# Reading the interface between a minibinder and an anti-sigma factor antagonist

The binding site on this *Nonomuraea* anti-sigma factor antagonist posed a mixed chemical problem. Its helices displayed leucine, isoleucine and valine beside polar and charged side chains, so a binder had to cover greasy surface without leaving buried polar groups short of partners. All structures and binding outcomes described here were predicted by computation, not measured.

Target sequence: MELKVSTRSHAGQALVAIAGEIDLYTAPRLQSEFTRLLQDGPSRVVIDMSQVDFCDSTGMNVLLSALKRVRERGGQLEVAAPRPAVRKILQVTGLDSVFTVHEEVPEELLISEGS

Starting minibinder, 77 residues: MEELKDYFSEKDYNSTMDLAYEIIEKSYDKLYSVVENGGSFFEFLDIVEEDEPVERTPISAFVAMQLLKKEYKERNN

Predicted complex (target, then binder):
């Protein structure tokens, strides 16, 4: 499955939409996108996982590494709209105590309507 | 942690656990102290990253912390 990553930025906040599968073969692309985003990046990053079908240990490592980098700069990295399989992994591992997890993408990141 | 087998492949689970035990072995005293003092995962991870060579695995560090939390609980019963 092909990995697609798109990023929108507004008012110092970024919404990173991921689609497809995050595994050993696709994780480097995702890691590169995070590295680029986070160099001079926003104070808040929300990852829209609503289109993510699969995420293994390699995928979780990419997300955790990104979270740590954002926190080192005083920022926040959050997960939004994980599908049931990914949400269950976060719950059974206890990583939902490490990530802030939203059921839906926060409305303020969608505020660019009206243009 | 045993529930993780249901969601990761056997290879992913085994490599995650193997590295977690390696993390504990290399820095046991420092890492156990973080657990004793109620420290955060990020405090724990900072120590892992300082004491380890270049290659780090955050998920394995998280698992290592859970293993030491279990040990702390067992010692203090």
């Amino acid at each position: 499955m092909e990995l697609k990553v798109s990023t929108r930025s507004h008012a110092g906040q970024a919404l990173v939409a991921i689609a497809g599968e995050i595994d050993l073969y696709t994780a480097p692309r995702l890691q590169s996108e995070f590295t680029r985003l986070l160099q001079d990046g926003p104070s808040r990053v929300v990852i829209d996982m609503s289109q993510v079908d699969f995420c293994d240990s390699t995928g979780m490592n990419v997300l955790l590494s990104a979270l740590k980098r954002v926190r080192e700069r005083g920022g926040q990295l959050e997960v939004a709209a994980p599908r049931p399989a990914v949400r269950k992994i976060l719950q059974v591992t206890g990583l939902d105590s490490v990530f802030t997890v939203h059921e839906e993408v926060p409305e303020e990141l969608l505020i660019s309507e009206g243009s | 942690m045993e529930e993780l087998k249901d969601y990761f492949s056997e290879k992913d689970y085994n490599s995650t656990m193997d590295l977690a035990y390696e993390i504990i072995e290399k820095s046991y005293d420092k890492l156990y102290s973080v657990v004793e003092n109620g420290g955060s995962f990020f405090e724990f991870l900072d120590i892992v990253e300082e004491d380890e060579p270049v290659e780090r695995t955050p998920i394995s560090a998280f698992v290592a912390m859970q293993l030491l939390k279990k040990e702390y609980k067992e010692r203090n019963n």

Each candidate carried one edit to the binder and was compared with the template, meaning the best design up to that point.

## Helix 4 beside target N61

The edit P58G, in binder helix 4, was expected to enhance affinity greatly. Proline had rested against target N61 and L64, whereas glycine made a backbone hydrogen bond to N61. Elsewhere, binder V54 reached target L64, binder E55 met target Q31, and binder E49 gained a salt bridge to target R69, although binder I59 stopped packing against N61. Proline has no backbone NH to donate, so restoring that group and removing the ring plausibly let this segment settle against the target. This candidate became the template.

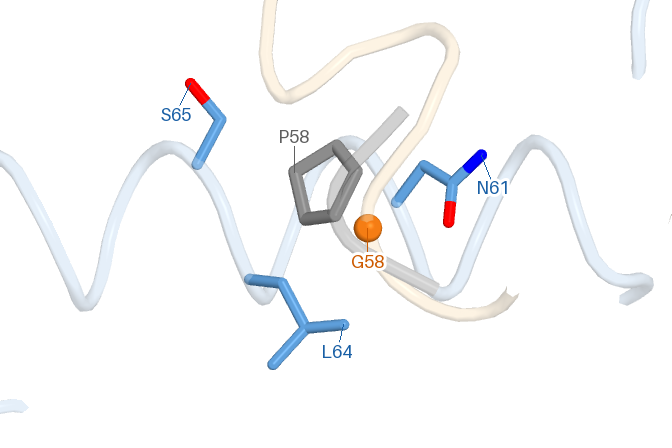
P58G is shown with the old side chain in gray, the new residue in orange, and target N61, L64 and S65 in blue. Throughout, dashed lines are the polar contacts of just the one model drawn; the text follows the consensus of the predictions, so the two can differ.

Next door, T57Y was expected to reduce affinity sharply. Threonine and tyrosine both only grazed target N61, so the contacts did not explain the loss. A bulky ring may have been hard to accommodate in this stretch, and the template kept threonine.

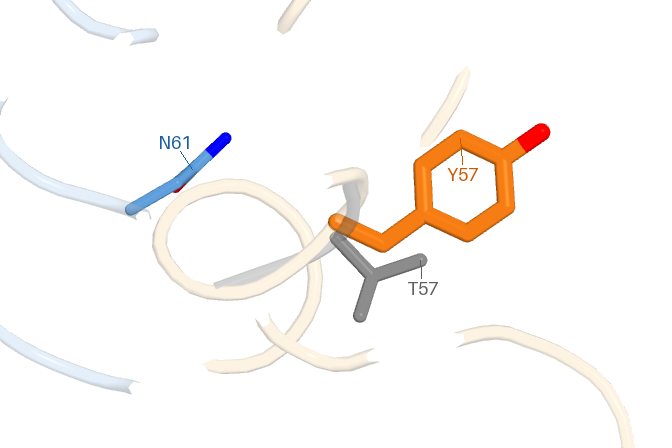
T57Y is shown beside target N61.

## Helix 1 against target K88 to V92

With Y7L, in helix 1, predicted affinity stayed about the same. Leucine lay against target K88, I89 and V92 just as tyrosine had, suggesting that nonpolar contact mattered here more than the aromatic ring or its hydroxyl. The edit was not carried forward.

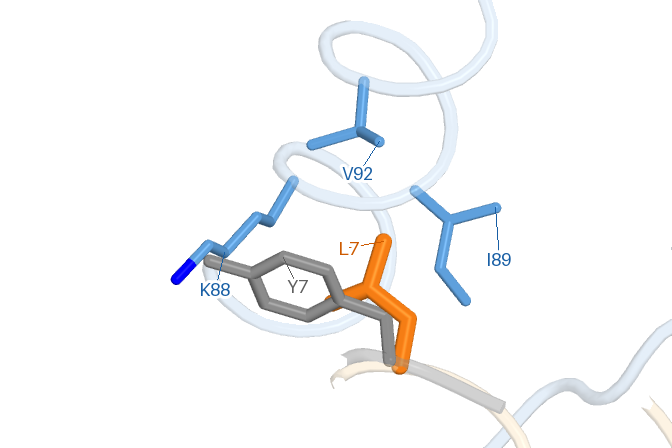
Y7L is shown with target K88, I89 and V92.

## Helices 3 and 4 around target S65 and K68

E55M, in helix 4, was expected to leave affinity essentially unchanged. Glutamate had hydrogen-bonded to target Q31 and S65. Methionine gave up those bonds but still touched both residues, added target V62 and kept the backbone hydrogen bond to target N61. Binder M1 gained contact with target T93, while binder I59 lost target M60 and L95. The gains and losses may have cancelled, and the template stood.

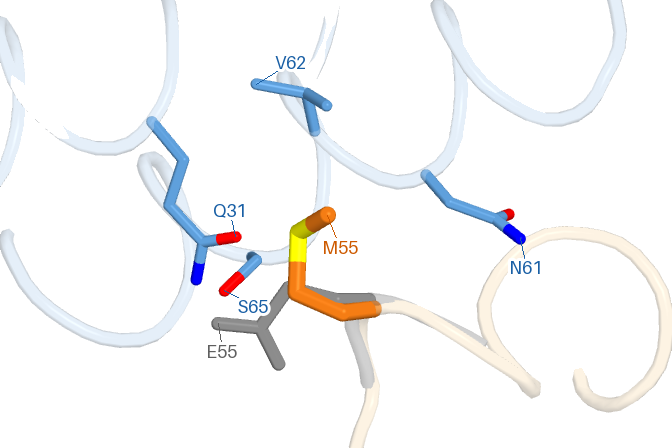
E55M is shown among target Q31, N61, V62 and S65.

A large reduction in affinity was expected from E49P, in helix 3. Glutamate had formed salt bridges with target K68 and R69, despite lying near the like-charged target E72, whereas proline made no lasting contact. Binder F42 and D46 also lost their hold on K68, although binder V54 gained contact with it. Both the missing charge and proline's tendency to disrupt helices could have contributed. The edit was dropped.

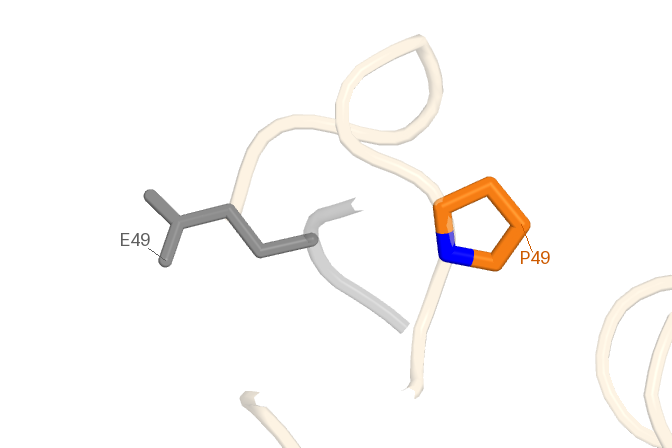
E49P is shown with the old binder superimposed on the new pose and no target residue near enough to draw.

Back in helix 4, E55V was expected to make little difference to affinity and was not kept. Valine lost the side-chain hydrogen bonds to target Q31 and S65, but retained packing against S65 and the backbone bond to target N61. Together with the methionine result, this suggested that glutamate's side-chain bonds were dispensable.

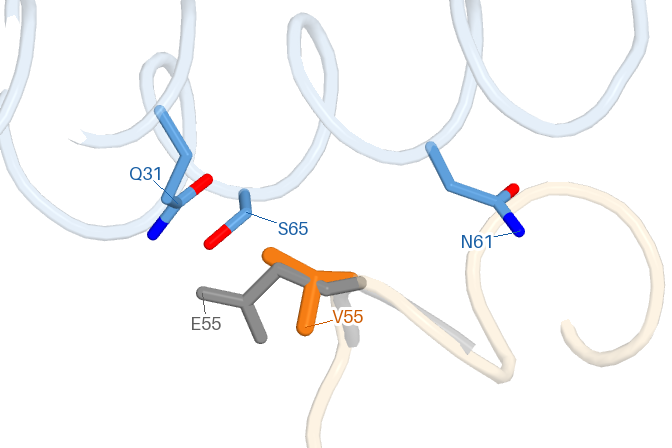
E55V is shown with target Q31, N61 and S65.

The neighboring edit V54N was expected to reduce affinity severely. Valine had nestled against target L64 and S65, but asparagine found no stable partner. The salt bridge from binder E49 to target R69 disappeared, as did packing between binder E55 and target Q31. A polar amide was probably a poor cover for the target's leucine, and valine stayed.

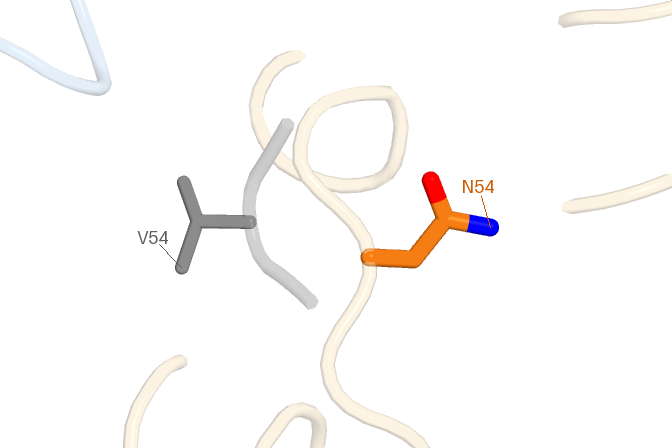
V54N is shown with the old binder overlaid on the new pose and no target residue within drawing range.

For V54R, at the same position, the expectation was also a steep reduction in affinity. Arginine gave up valine's packing and brought a positive charge close to target K68 and R69. Binder E49 again lost its bridge to R69, and binder E55 its packing against target Q31. Repulsion likely compounded the loss of nonpolar contact, and the template was unchanged.

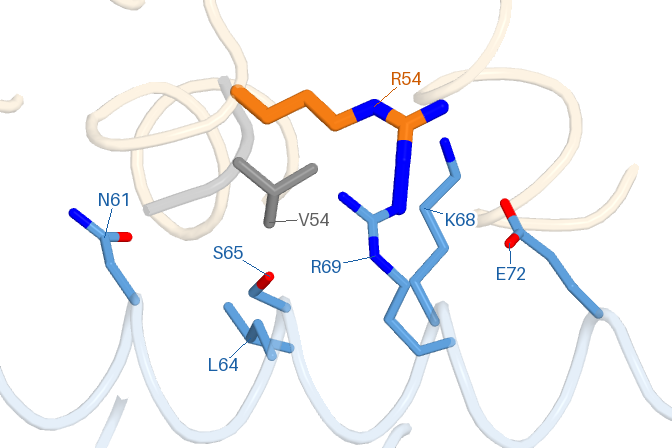
V54R is shown with target N61, L64, S65, K68, R69 and E72.

L45V, in helix 3, was expected to reduce affinity. Both side chains touched target K68, but the surroundings shifted: binder V54 left target L64, and binder E55 lost its packing against target Q31 and its backbone bond to target N61. New packing of binder E49 against K68 and a salt bridge from E55 to target R69 apparently did not compensate. The shorter, beta-branched valine may have supported the neighboring segment less well, and leucine was retained.

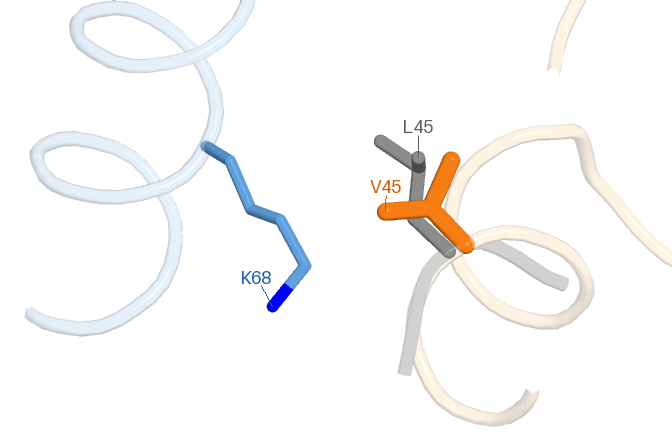
L45V is shown next to target K68.

## Helices 3 and 4 over target V98

Also in helix 3, F42Q came with an expected reduction in affinity and was set aside. The phenyl ring had spanned target L67, K68, R71 and V98. Glutamine touched only K68 and hydrogen-bonded to its backbone. That bond seemed a poor exchange for broad coverage of nonpolar side chains and the aliphatic stems of basic ones.

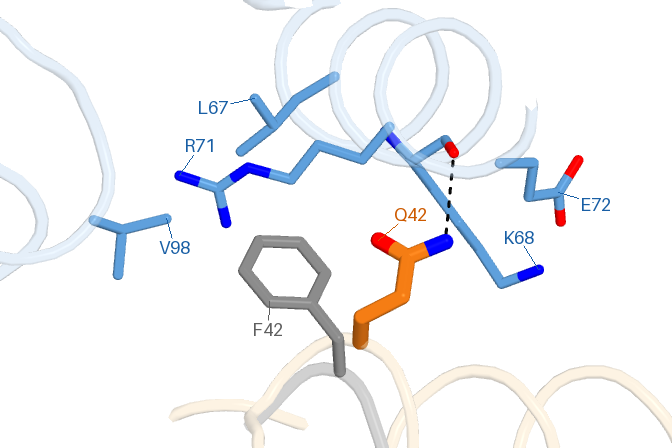
F42Q is shown with target L67, K68, R71, E72 and V98.

F62A, in helix 4, was expected to enhance affinity. Phenylalanine had contacted target G94, L95 and V98, while alanine kept only L95. New contacts appeared from binder M1 to target V92, binder L4 to target I89, and binder Y7 to target A85. Meanwhile, Y7 left V92, and binder F42 and D46 lost their interactions with target K68. Removing the ring perhaps allowed the binder's N-terminal region to seat better. This candidate, carrying P58G and F62A, became the template.

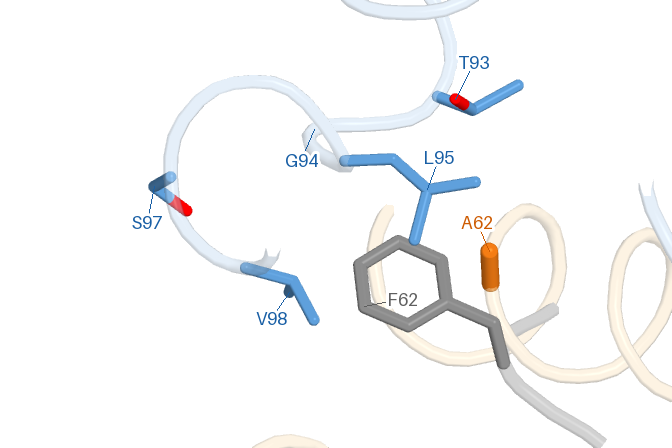
F62A is shown with target T93, G94, L95, S97 and V98.

## Helix 4 along target S57 to K68

On this template, T57Q was expected to reduce affinity. Glutamine, like threonine, merely brushed target N61, but binder L45 lost target K68 and binder V54 lost target L64. As with tyrosine, a larger side chain may have disturbed the local fit. The edit was not adopted.

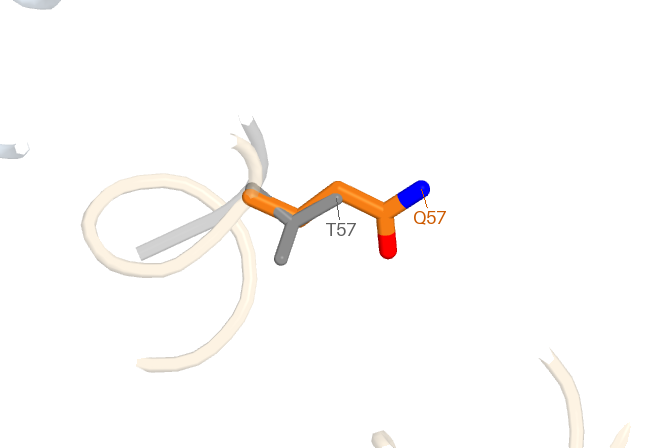
T57Q is shown with no target residue close enough to appear.

Reduced affinity was also expected for V54E. Glutamate traded valine's contacts with target L64 and S65 for packing and a salt bridge with target K68. Binder I59 gained packing against target N61, but binder F41 lost L64, binder L45 lost K68, and binder E55 lost its backbone bond to N61. Even a complementary charge seemed unable to replace valine's nonpolar fit, so V54 remained.

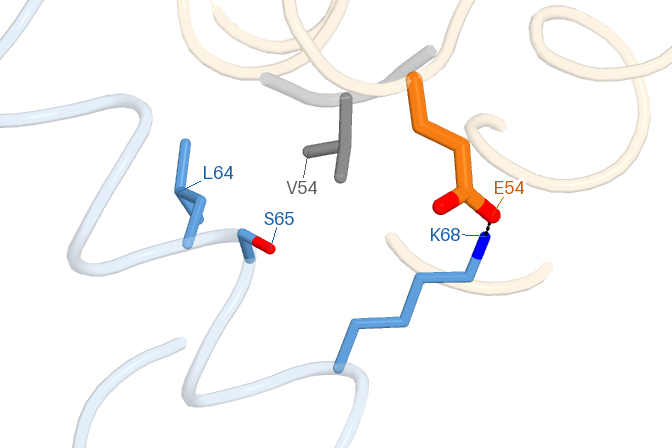
V54E is shown with target L64, S65 and K68.

Further along helix 4, I59M left expected affinity about level. Methionine reproduced isoleucine's contacts with target S57, M60 and T93, along with the backbone hydrogen bond to target N61. Either hydrophobic side chain apparently filled this space adequately, and the template kept isoleucine.

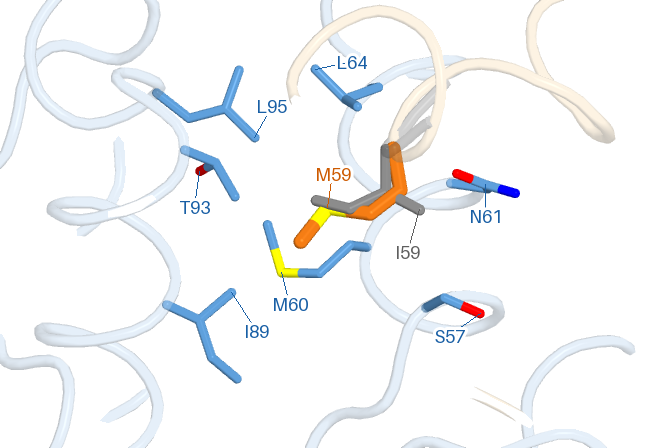
I59M is shown among target S57, M60, N61, L64, I89, T93 and L95.

## The binder's edges at target V92 and N61

The charge reversal E3R, in helix 1, was expected to have little effect on affinity. Glutamate had paired with target K88 and lain against target V92, whereas arginine only skimmed V92. Binder M1 and L4 lost contact with target V92 and I89, respectively, while binder D46 regained its salt bridge to target K68. Either the K88 pairing contributed little or the regained bridge offset the losses. The edit was not retained.

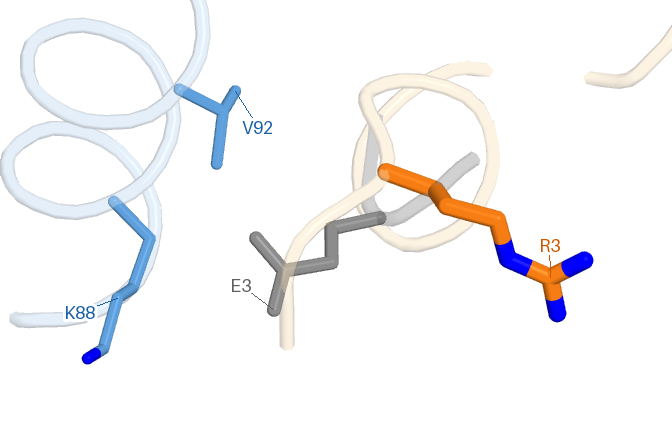
E3R is shown beside target V92.

At the binder's N-terminus, M1I was expected to reduce affinity greatly. Methionine had leaned on target V92, which isoleucine scarcely reached. An unbranched, flexible chain may have suited that spot better, though this small change in contact hardly accounted for so large a loss. Methionine stayed.

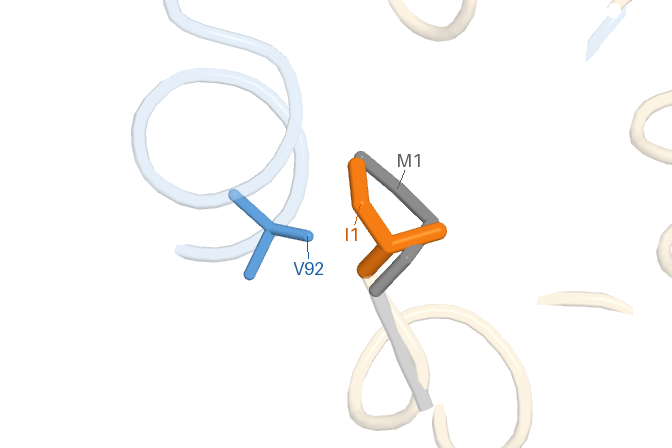
M1I is shown with target V92.

An enhancement of affinity was expected from T57A, in helix 4. Alanine made only glancing contact with target N61, as threonine had, so the contacts offered no explanation. Because the larger tyrosine and glutamine had both fared worse than threonine, small size was a reasonable interpretation, perhaps helped by alanine's preference for helices. T57A joined P58G and F62A in the template.

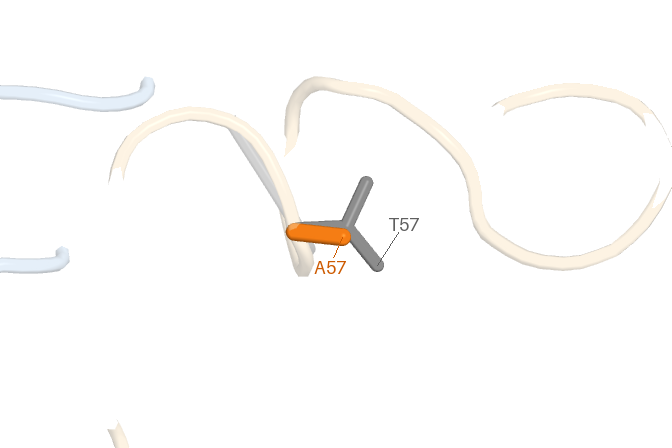
T57A is shown without target residues, none being near enough to draw.

M1W, back at the N-terminus, was expected to reduce affinity steeply and was discarded. Despite its size, tryptophan made only faint contact with target V92, where methionine had packed, and binder L4 lost target T93. Read alongside isoleucine, this suggested that shape and flexibility mattered here beyond hydrophobicity alone.

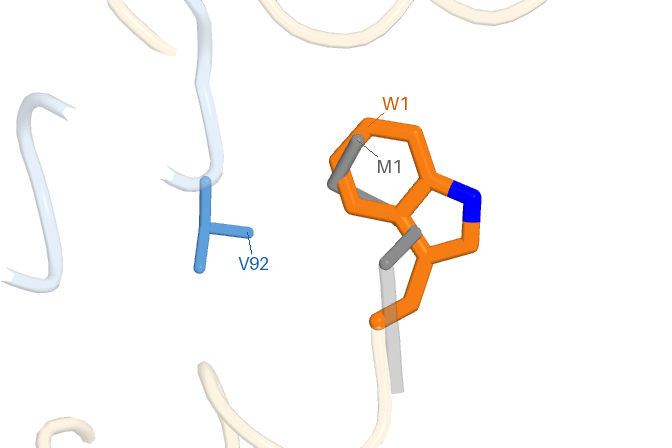
M1W is shown near target V92.

## The whole interface

The best design in the series combined T57A, P58G and F62A, and was expected to have far higher affinity than the starting design. Its interface was predicted with confidence.

Final sequence: MEELKDYFSEKDYNSTMDLAYEIIEKSYDKLYSVVENGGSFFEFLDIVEEDEPVERAGISAAVAMQLLKKEYKERNN

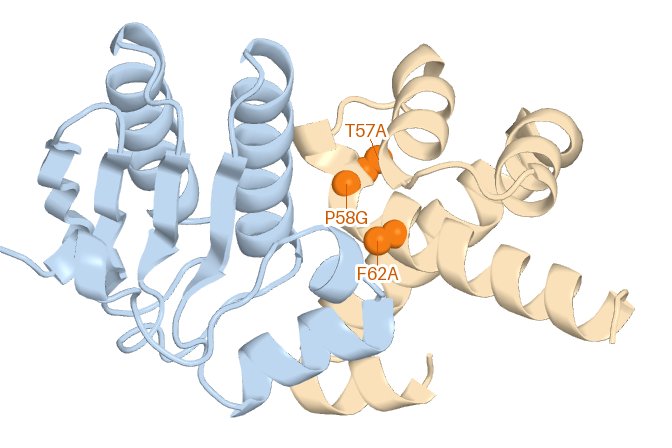
The final complex is shown with the target in pale blue, the binder in pale orange, and the side chains changed by T57A, P58G and F62A as orange spheres.

The predictions favored a binder that presented its backbone to target N61, as binder E55, R56, G58 and I59 did in the final design. Small residues suited several positions in helix 4: glycine rather than proline at 58, and alanine at 57 and 62.

Around that center, they favored well-fitted nonpolar side chains: binder V54 against target L64 and S65, binder F42 across target L67, R71 and V98, binder L45 against target K68, and a flexible binder M1 at target V92. An acidic residue at binder position 49 complemented target K68, although it was compared only with proline. Binder L4, F8 and F41 also covered hydrophobic surface, and binder D12 hydrogen-bonded to target S57, but none of these was edited. Binder positions 3, 7, 55 and 59 tolerated the replacements tried.

The predictions argued against giving the binder proline at 49 or 58, large side chains at 57, phenylalanine at 62, polar or charged residues at 54, glutamine at 42, valine at 45, and isoleucine or tryptophan at 1.